# A nanobody against an Armatimonas FMN reductase

A histidine lay at the start of a short stretch of strand on the Armatimonas FMN reductase, followed by a threonine and a pair of leucines. That strand and its neighbouring helices formed the site for a 125-residue nanobody. Nothing was tested at the bench: all structures and effects on binding were computed.

Target sequence: MRHVTLIATSLDTSSKSQLLARHAATLLAERGIAHTLLDLRDSPELAEPLKQATHVIFAVPIYNYDVNAAAKQVIEDHGDALEGKTVGFLCQAGGQRSYMSILSFANALMLDFRCWIVPRFVYATGNDFDGDTPGENIRHRVAELVDSLLKGTP

Starting nanobody, numbered sequentially rather than by an antibody scheme: EVQLVESGGGLVQPGGSLRLSCAASGFTVSTYNIAWFRQAPGKEREGVSGINSGYDLTYYADSVKGRFTISSDNAKNTVYLQMNSLRPEDTAVYYCARIKRRIVISTAPEFYAYWGKGTLVTVSS

This is the structural model for those sequences.
């Protein structure tokens, strides 16, 4: 049975990447998909939610052309639980120049843990939000990611 | 001490309505996901609906979408399940449950740490 675990990895209390994760959770609920949402600001235990998951969505801020350190710590600590799972990404960054920066994280997941990487990802900047509300364009892109994640067969 | 007390169950005819209440103590309902599960005789416990009012997130099982509405009254520390257009297959013991610490929302019963004792809903002619 499919279960999607979403992990919002930013430790920043004002992070917009969490807003992408919340929207993705809303879309999973609308589609009747079993899911669990974790926010690393809460210091959750990750082992059981990752073990249960068939699919994982990482919602990450992009810092210094890479994911944040907390996201990397997840795969350092729990990579074995990610083995063979289907993974998608919701990225938020300050500008457009970093749009390829998720690929190093995807590469680690693919090569170290044989994850199936969804062949699209969301990349949002501040212009994609109206305050704390994701704009229509980025909501559409999140929906495309969720649908691709659910249609993807390893 | 975390406690969850369900009320509002009873006997109702098909097409009728009931409102279940889950009164919580020992924690604030706005900071934890609260969910309703149900178990019919001879069946496994299944998720019905959940709410995390702090994150403004809700979900519904496909079998109840459009008929059931979950809501919270944070001032009363209570979660409600409004059940409309009830059918005989909705007959079950309904449980409210609170999620384990540090999980925002989950549809899976194994991530719920505290459970009420349940309230019986019977839908029959």
């Amino acid at each position: 049975m499919r279960h999607v675990t979403l992990i919002a990895t930013s430790l920043d209390t004002s992070s917009k990447s969490q807003l992408l994760a919340r929207h993705a959770a809303t879309l999973l609920a609308e589609r009747g998909i079993a899911h669990t949402l974790l926010d690393l600001r809460d210091s959750p235990e990750l082992a059981e939610p990752l073990k249960q998951a068939t699919h994982v969505i990482f919602a990450v801020p992009i810092y210094n052309y890479d994911v944040n350190a907390a996201a990397k710590q997840v795969i350092e600590d729990h990579g074995d639980a990610l083995e063979g799972k289907t993974v998608g990404f919701l990225c938020q960054a300050g500008g457009q120049r970093s749009y390829m920066s998720i690929l190093s994280f995807a590469n680690a997941l693919m090569l170290d843990f044989r994850c199936w990487i969804v062949p699209r990802f969301v990349y949002a900047t501040g212009n994609d939000f109206d305050g704390d509300t994701p704009g229509e364009n980025i909501r559409h892109r999140v929906a495309e990611l969720v649908d691709s994640l659910l249609k993807g067969t390893p | 001490e975390v406690q969850l007390v369900e009320s509002g169950g009873g006997l109702v005819q098909p097409g009728g309505s009931l409102r279940l209440s889950c009164a919580a103590s020992g924690f604030t309902v706005s900071t934890y996901n609260i969910a309703w599960f149900r178990q019919a005789p001879g069946k496994e416990r299944e998720g019905v609906s959940g709410i995390n009012s702090g994150y403004d997130l809700t979900y519904y099982a496909d079998s109840v979408k459009g008929r059931f509405t979950i809501s919270s009254d944070n001032a009363k520390n209570t979660v409600y399940l409004q059940m409309n257009s009830l059918r005989p297959e909705d007959t079950a013991v309904y449980y409210c449950a609170r999620i384990k610490r540090r999980i925002v929302i989950s549809t899976a019963p194994e991530f719920y740490a505290y459970w009420g004792k349940g309230t019986l809903v019977t839908v029959s002619s």

The nanobody's CDR3 residues 104–107 ran along the target strand, pairing backbones with H35 and L37. Its R102 lay against target D42 and P44, and its F111 against target E48, P49 and Q52. From CDR2, Y55 and Y59 reached target R22 and A29, respectively. Each candidate was made from the template, the best design so far, and compared with it.

## T107S/E110I

T107S/E110I was predicted to weaken binding sharply, and the candidate had no reliable pose. Binder T107 had rested against target A34 and H35, while E110 had hydrogen-bonded to target Q52. Serine lacks threonine's methyl group and isoleucine cannot make that bond, but this pair alone could not show which mattered.

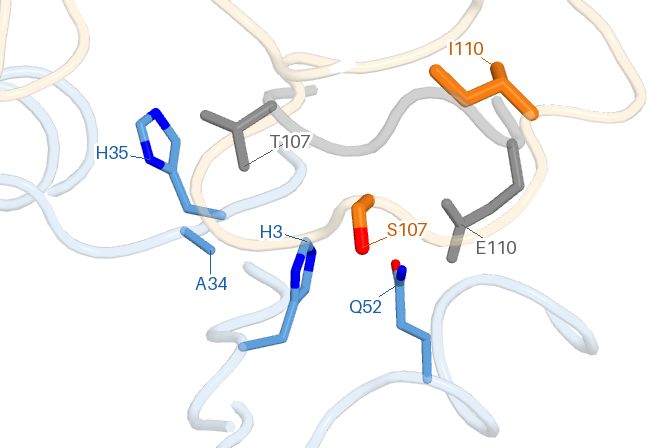
T107S/E110I laid onto the template's pose near target H3, A34, H35 and Q52, with old side chains gray, new ones orange and target residues blue. Here and below, any dashes link polar atoms that lie close in one sampled model; the description keeps to bonds found in a majority of the models.

## T58P/R102Q

Under T58P/R102Q, modelled binding was essentially unaffected. Binder Q102 kept arginine's contact with target P44 but lost those with D42 and the S43 backbone, suggesting that a positive charge was dispensable here. Proline, like threonine, only grazed target A29. The template was retained.

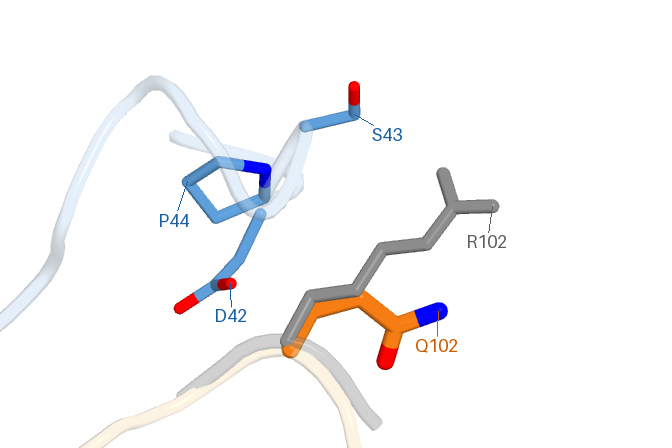
R102Q beside target D42, S43 and P44.

## V104Y/I105F

Predicted affinity after V104Y/I105F stood far below the template's, with no convincing pose. Both original residues had made backbone hydrogen bonds to target L37, and V104 had also nestled against L37 and L38. An aromatic ring may have crowded this close pairing.

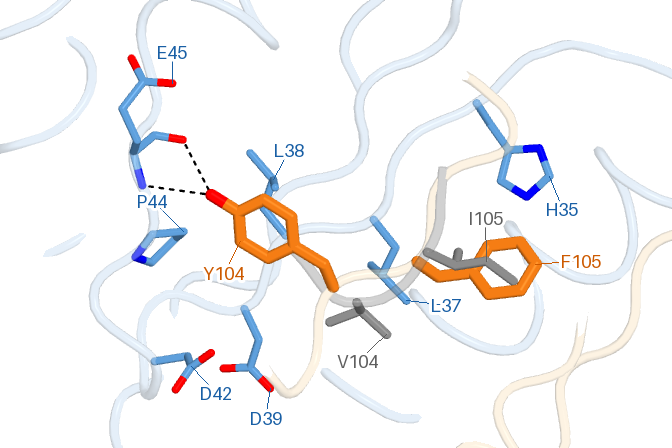
V104Y/I105F near target H35, L37, L38, D39, D42, P44 and E45.

## I105F/E110I

I105F/E110I strengthened predicted binding and became the template. Binder F105 preserved the backbone bond to target L37 and added contact with H35. Binder I110 exchanged the hydrogen bond to target Q52 for packing against E48, while Y55 lost its bond to target D39. Neither mutation could take sole credit, but their tolerance here pointed to T107S and V104Y as the likelier causes of the earlier losses.

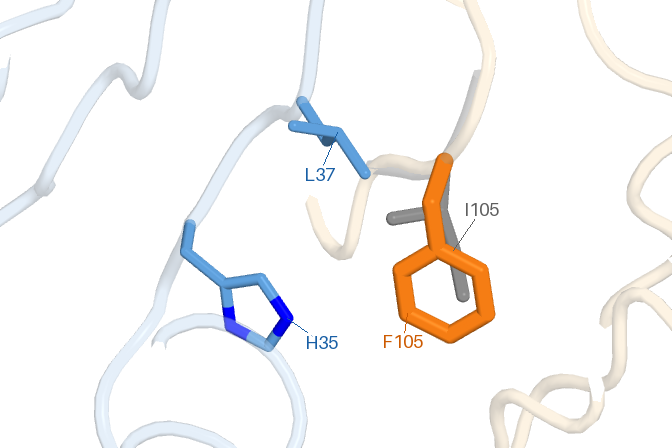
I105F beside target H35 and L37.

## T107L/F111I

Under T107L/F111I, computed binding was much worse, and no dependable pose emerged. Leucine removed the hydroxyl of binder T107, which had lain by the target H35 backbone. Isoleucine replaced the broad ring that had covered target E48, P49 and Q52. Either change could have loosened this end of CDR3.

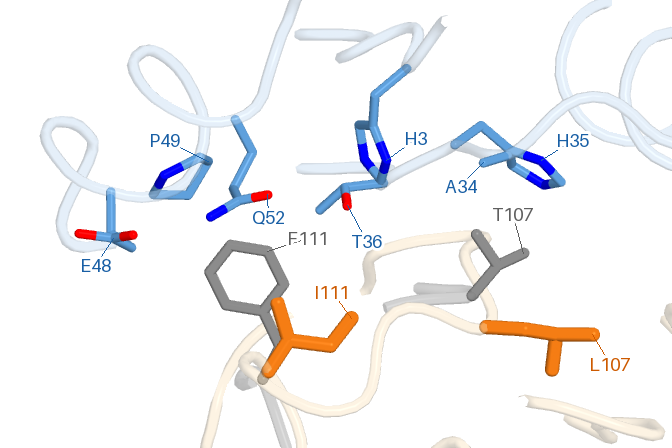
T107L/F111I laid onto the template's pose near target H3, A34, H35, T36, E48, P49 and Q52.

## I99T/R102A

Expected affinity after I99T/R102A stood above the template's, and both mutations were carried forward. Alanine still touched target D42 and P44, while neighbouring binder R101 gained hydrogen bonds to the D42 and S43 backbone. The smaller side chain may have let R101 approach. Position 99 had no lasting target contact before or after, though it could have influenced the loop's shape.

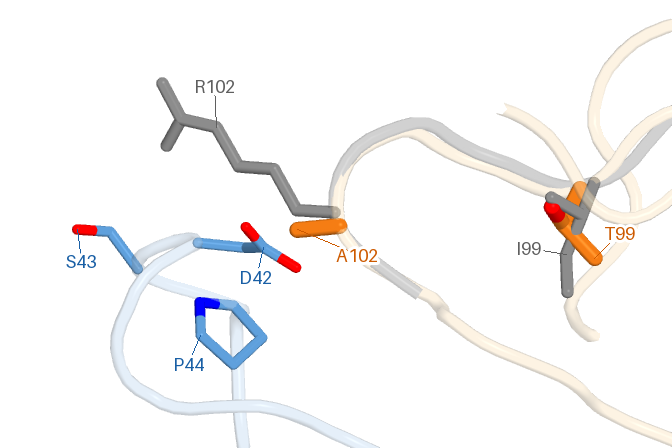
I99T/R102A with target D42, S43 and P44.

## F105I/A108S

F105I/A108S left predicted binding about unchanged, so the template stayed. Binder I105 kept the backbone bond to target L37 but gave up contact with H35, and serine, like alanine, only brushed target H3. Elsewhere, binder Y55 gained a hydrogen bond to target D42. The ring at 105 thus appeared optional.

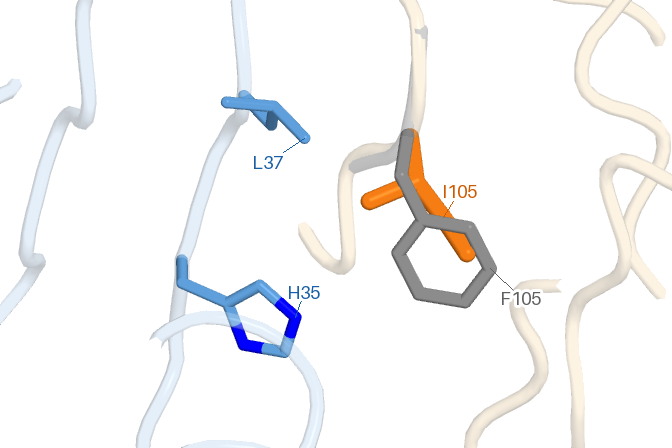
F105I beside target H35 and L37.

## G54S/T107E

Under G54S/T107E, modelled binding was far worse, without a credible pose. Binder G54 had made no steady target contact, whereas T107 had fitted closely against target H35. A long, charged glutamate probably suited that position poorly, although losing glycine's flexibility may also have disturbed CDR2.

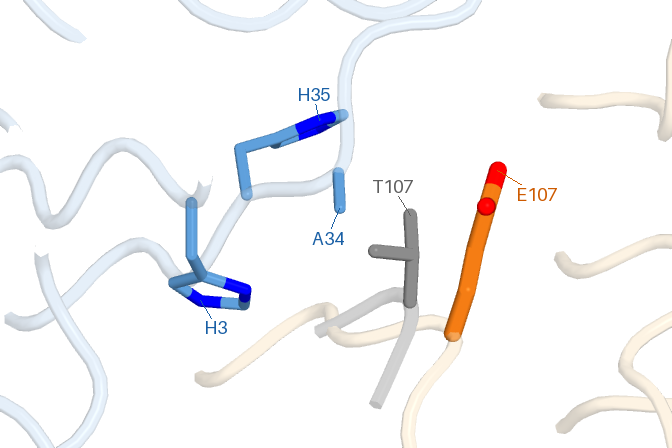
T107E laid onto the template's pose near target H3, A34 and H35.

## T31D/A102R

Predicted affinity after T31D/A102R fell well below the template's. The restored arginine touched target D42 but not P44, and binder R101 lost its bond to the D42 backbone. This fitted the idea that a small residue at 102 left room for R101. Binder D31 made no steady contact, but its added charge could not be ruled out as a cause.

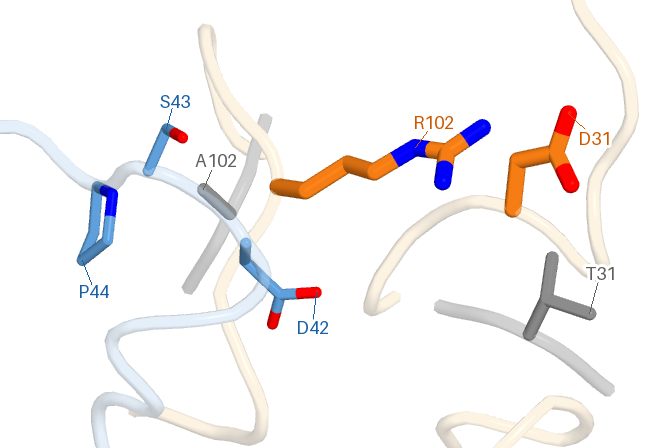
T31D/A102R with target D42, S43 and P44.

## T107F/I110F

T107F/I110F greatly weakened computed binding, leaving the pose uncertain. Rings replaced the compact, branched side chains that had met target H35 and E48, respectively. With smaller, larger and charged replacements all faring badly, position 107 appeared to need threonine's particular shape and hydroxyl, though it was never changed alone.

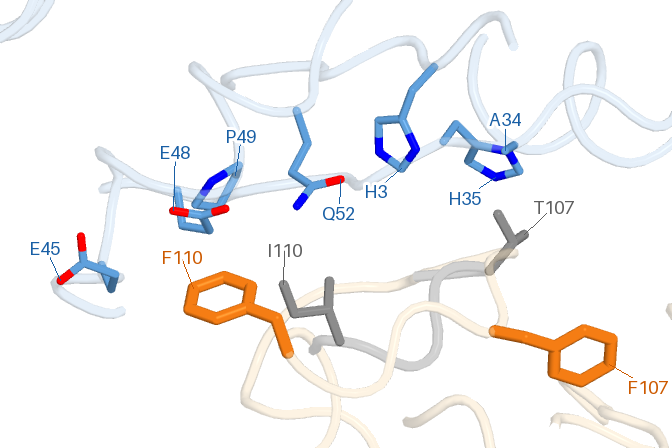
T107F/I110F near target H3, A34, H35, E45, E48, P49 and Q52.

## L57D/I110V

Under L57D/I110V, expected binding was much poorer, and the nanobody could not be placed reliably. Binder L57 had skimmed target R22, A25, T26 and L37. Aspartate may have been costly to shield from water on this partly nonpolar patch, despite the nearby arginine. Valine also shortened the side chain that had reached target E48.

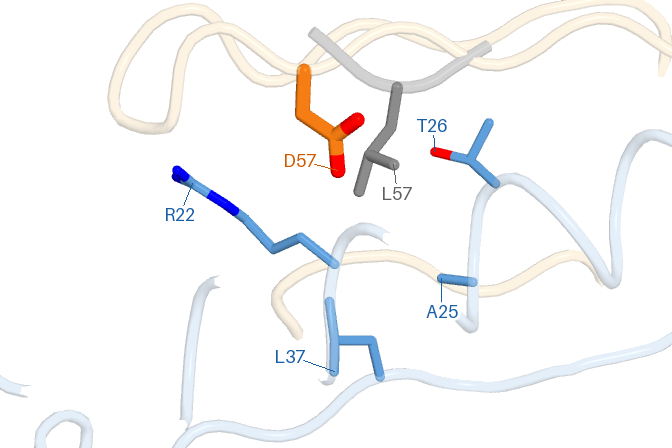
L57D near target R22, A25, T26 and L37.

## G54W/I110W

Modelled affinity after G54W/I110W stood far below the template's, with no trustworthy pose. Tryptophan added great bulk both at binder G54, which had made no steady target contact, and at I110, which had leaned on target E48. Crowding at either position was plausible.

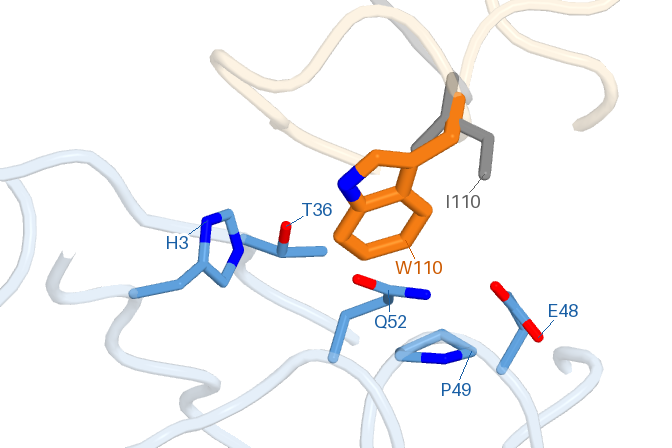
I110W near target H3, T36, E48, P49 and Q52.

## I103Y/I110H

I103Y/I110H was predicted to weaken binding severely and gave no settled pose. Binder I103 had only lightly touched target T36, L37 and L38, so its contacts explained little. Histidine, like the previous rings at 110, may have fitted poorly beside target E48, but each had come with another mutation.

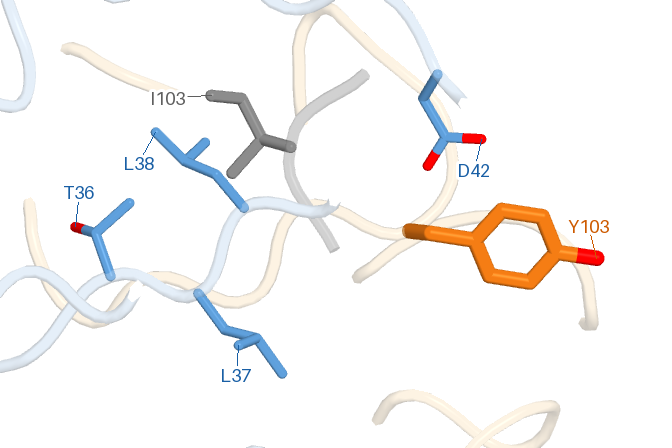
I103Y laid onto the template's pose near target T36, L37, L38 and D42.

## T58S/F105Y

Under T58S/F105Y, computed binding was far worse. Yet binder Y105 kept the backbone bond to target L37, touched A25, H35 and L37, and hydrogen-bonded to H35. Serine lost a faint contact with target A29, while binder K65 lost its bond to the target E30 backbone and I110 left target E48. These mixed changes did not clearly explain so large a drop.

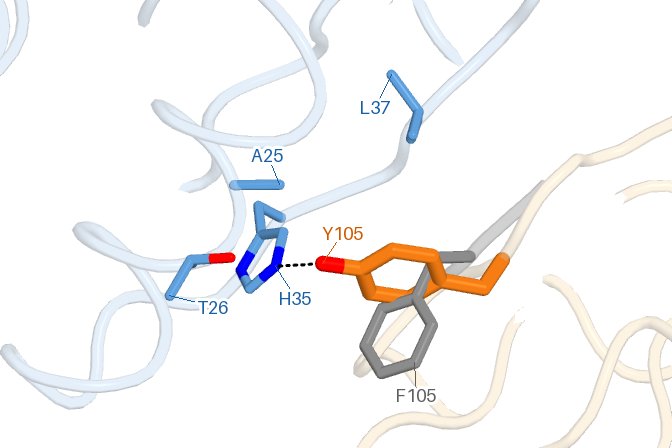
F105Y near target A25, T26, H35 and L37.

## N52H/S106T

Predicted affinity after N52H/S106T rose above the template's, and this candidate took its place. Binder T106 kept serine's packing and hydrogen bond with target T36 and added a bond to the H35 backbone. Binder F111 also gained contact with T36. Threonine's branching favors an extended backbone and may have steadied the pairing. Binder position 52 made no steady contact either way, although an indirect contribution remained possible.

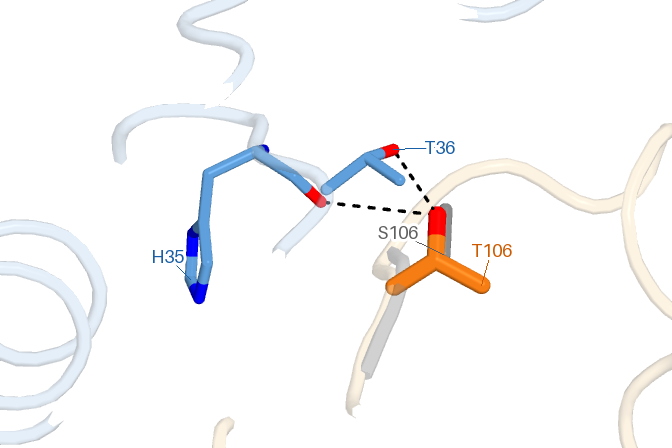
S106T beside target H35 and T36.

## V104P/T106I

V104P/T106I sharply weakened modelled binding, and no reliable pose remained. Proline lacks the backbone NH used in strand pairing, and it replaced a valine that had paired with target L37. Isoleucine removed the hydroxyl that had served at target T36. Either loss could have undone the pairing, and the template was kept.

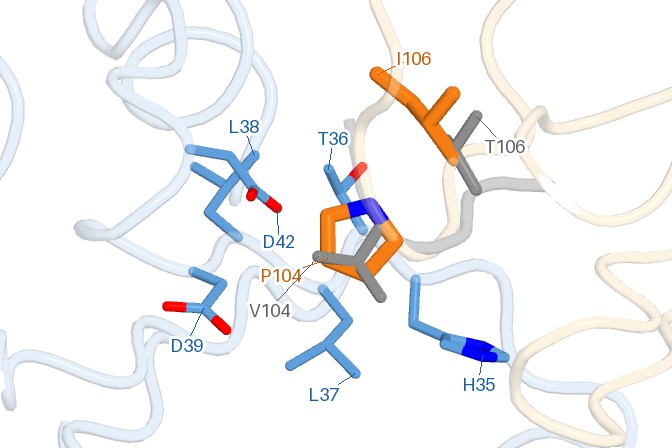
V104P/T106I near target H35, T36, L37, L38, D39 and D42.

## The resulting design

The best design carried N52H/I99T/R102A/I105F/S106T/E110I. Its interface was modelled with confidence, and its predicted binding was far better than that of the starting nanobody.

Final sequence: EVQLVESGGGLVQPGGSLRLSCAASGFTVSTYNIAWFRQAPGKEREGVSGIHSGYDLTYYADSVKGRFTISSDNAKNTVYLQMNSLRPEDTAVYYCARTKRAIVFTTAPIFYAYWGKGTLVTVSS

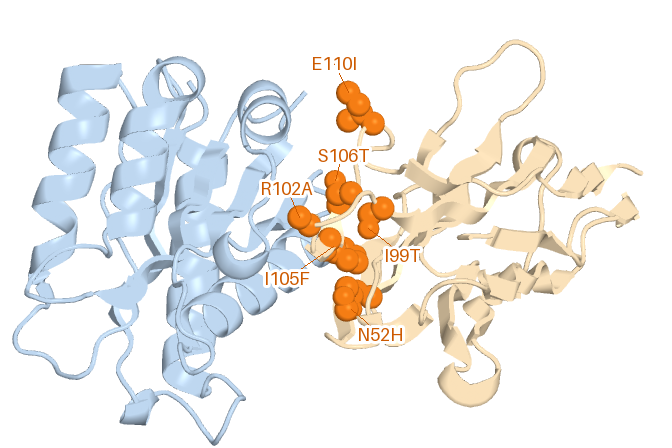
The whole final complex, with the target pale blue, the nanobody pale orange and side chains that differ from the start as orange spheres.

## What the target wanted

The predictions favored a CDR3 strand paired with target H35–L37. On the binder, this meant compact valine at 104, phenylalanine or isoleucine at 105, and threonines at 106 and 107. Beside the strand, they favored alanine at 102 with R101 reaching the target D42–S43 backbone, isoleucine at 110 against target E48, and phenylalanine at 111 over target T36, E48, P49 and Q52. Binder Y55 and L57 rested on target R22, and framework K65 bonded to the target A29–E30 backbone.

The predictions disfavored replacing binder T107, placing proline or tyrosine at 104, and removing the hydroxyl at 106. Rings at 110, tyrosine at 105, aspartate at 57 and replacements for G54 also appeared only in much poorer candidates. Because every mutation came paired with another, these preferences remained inferences.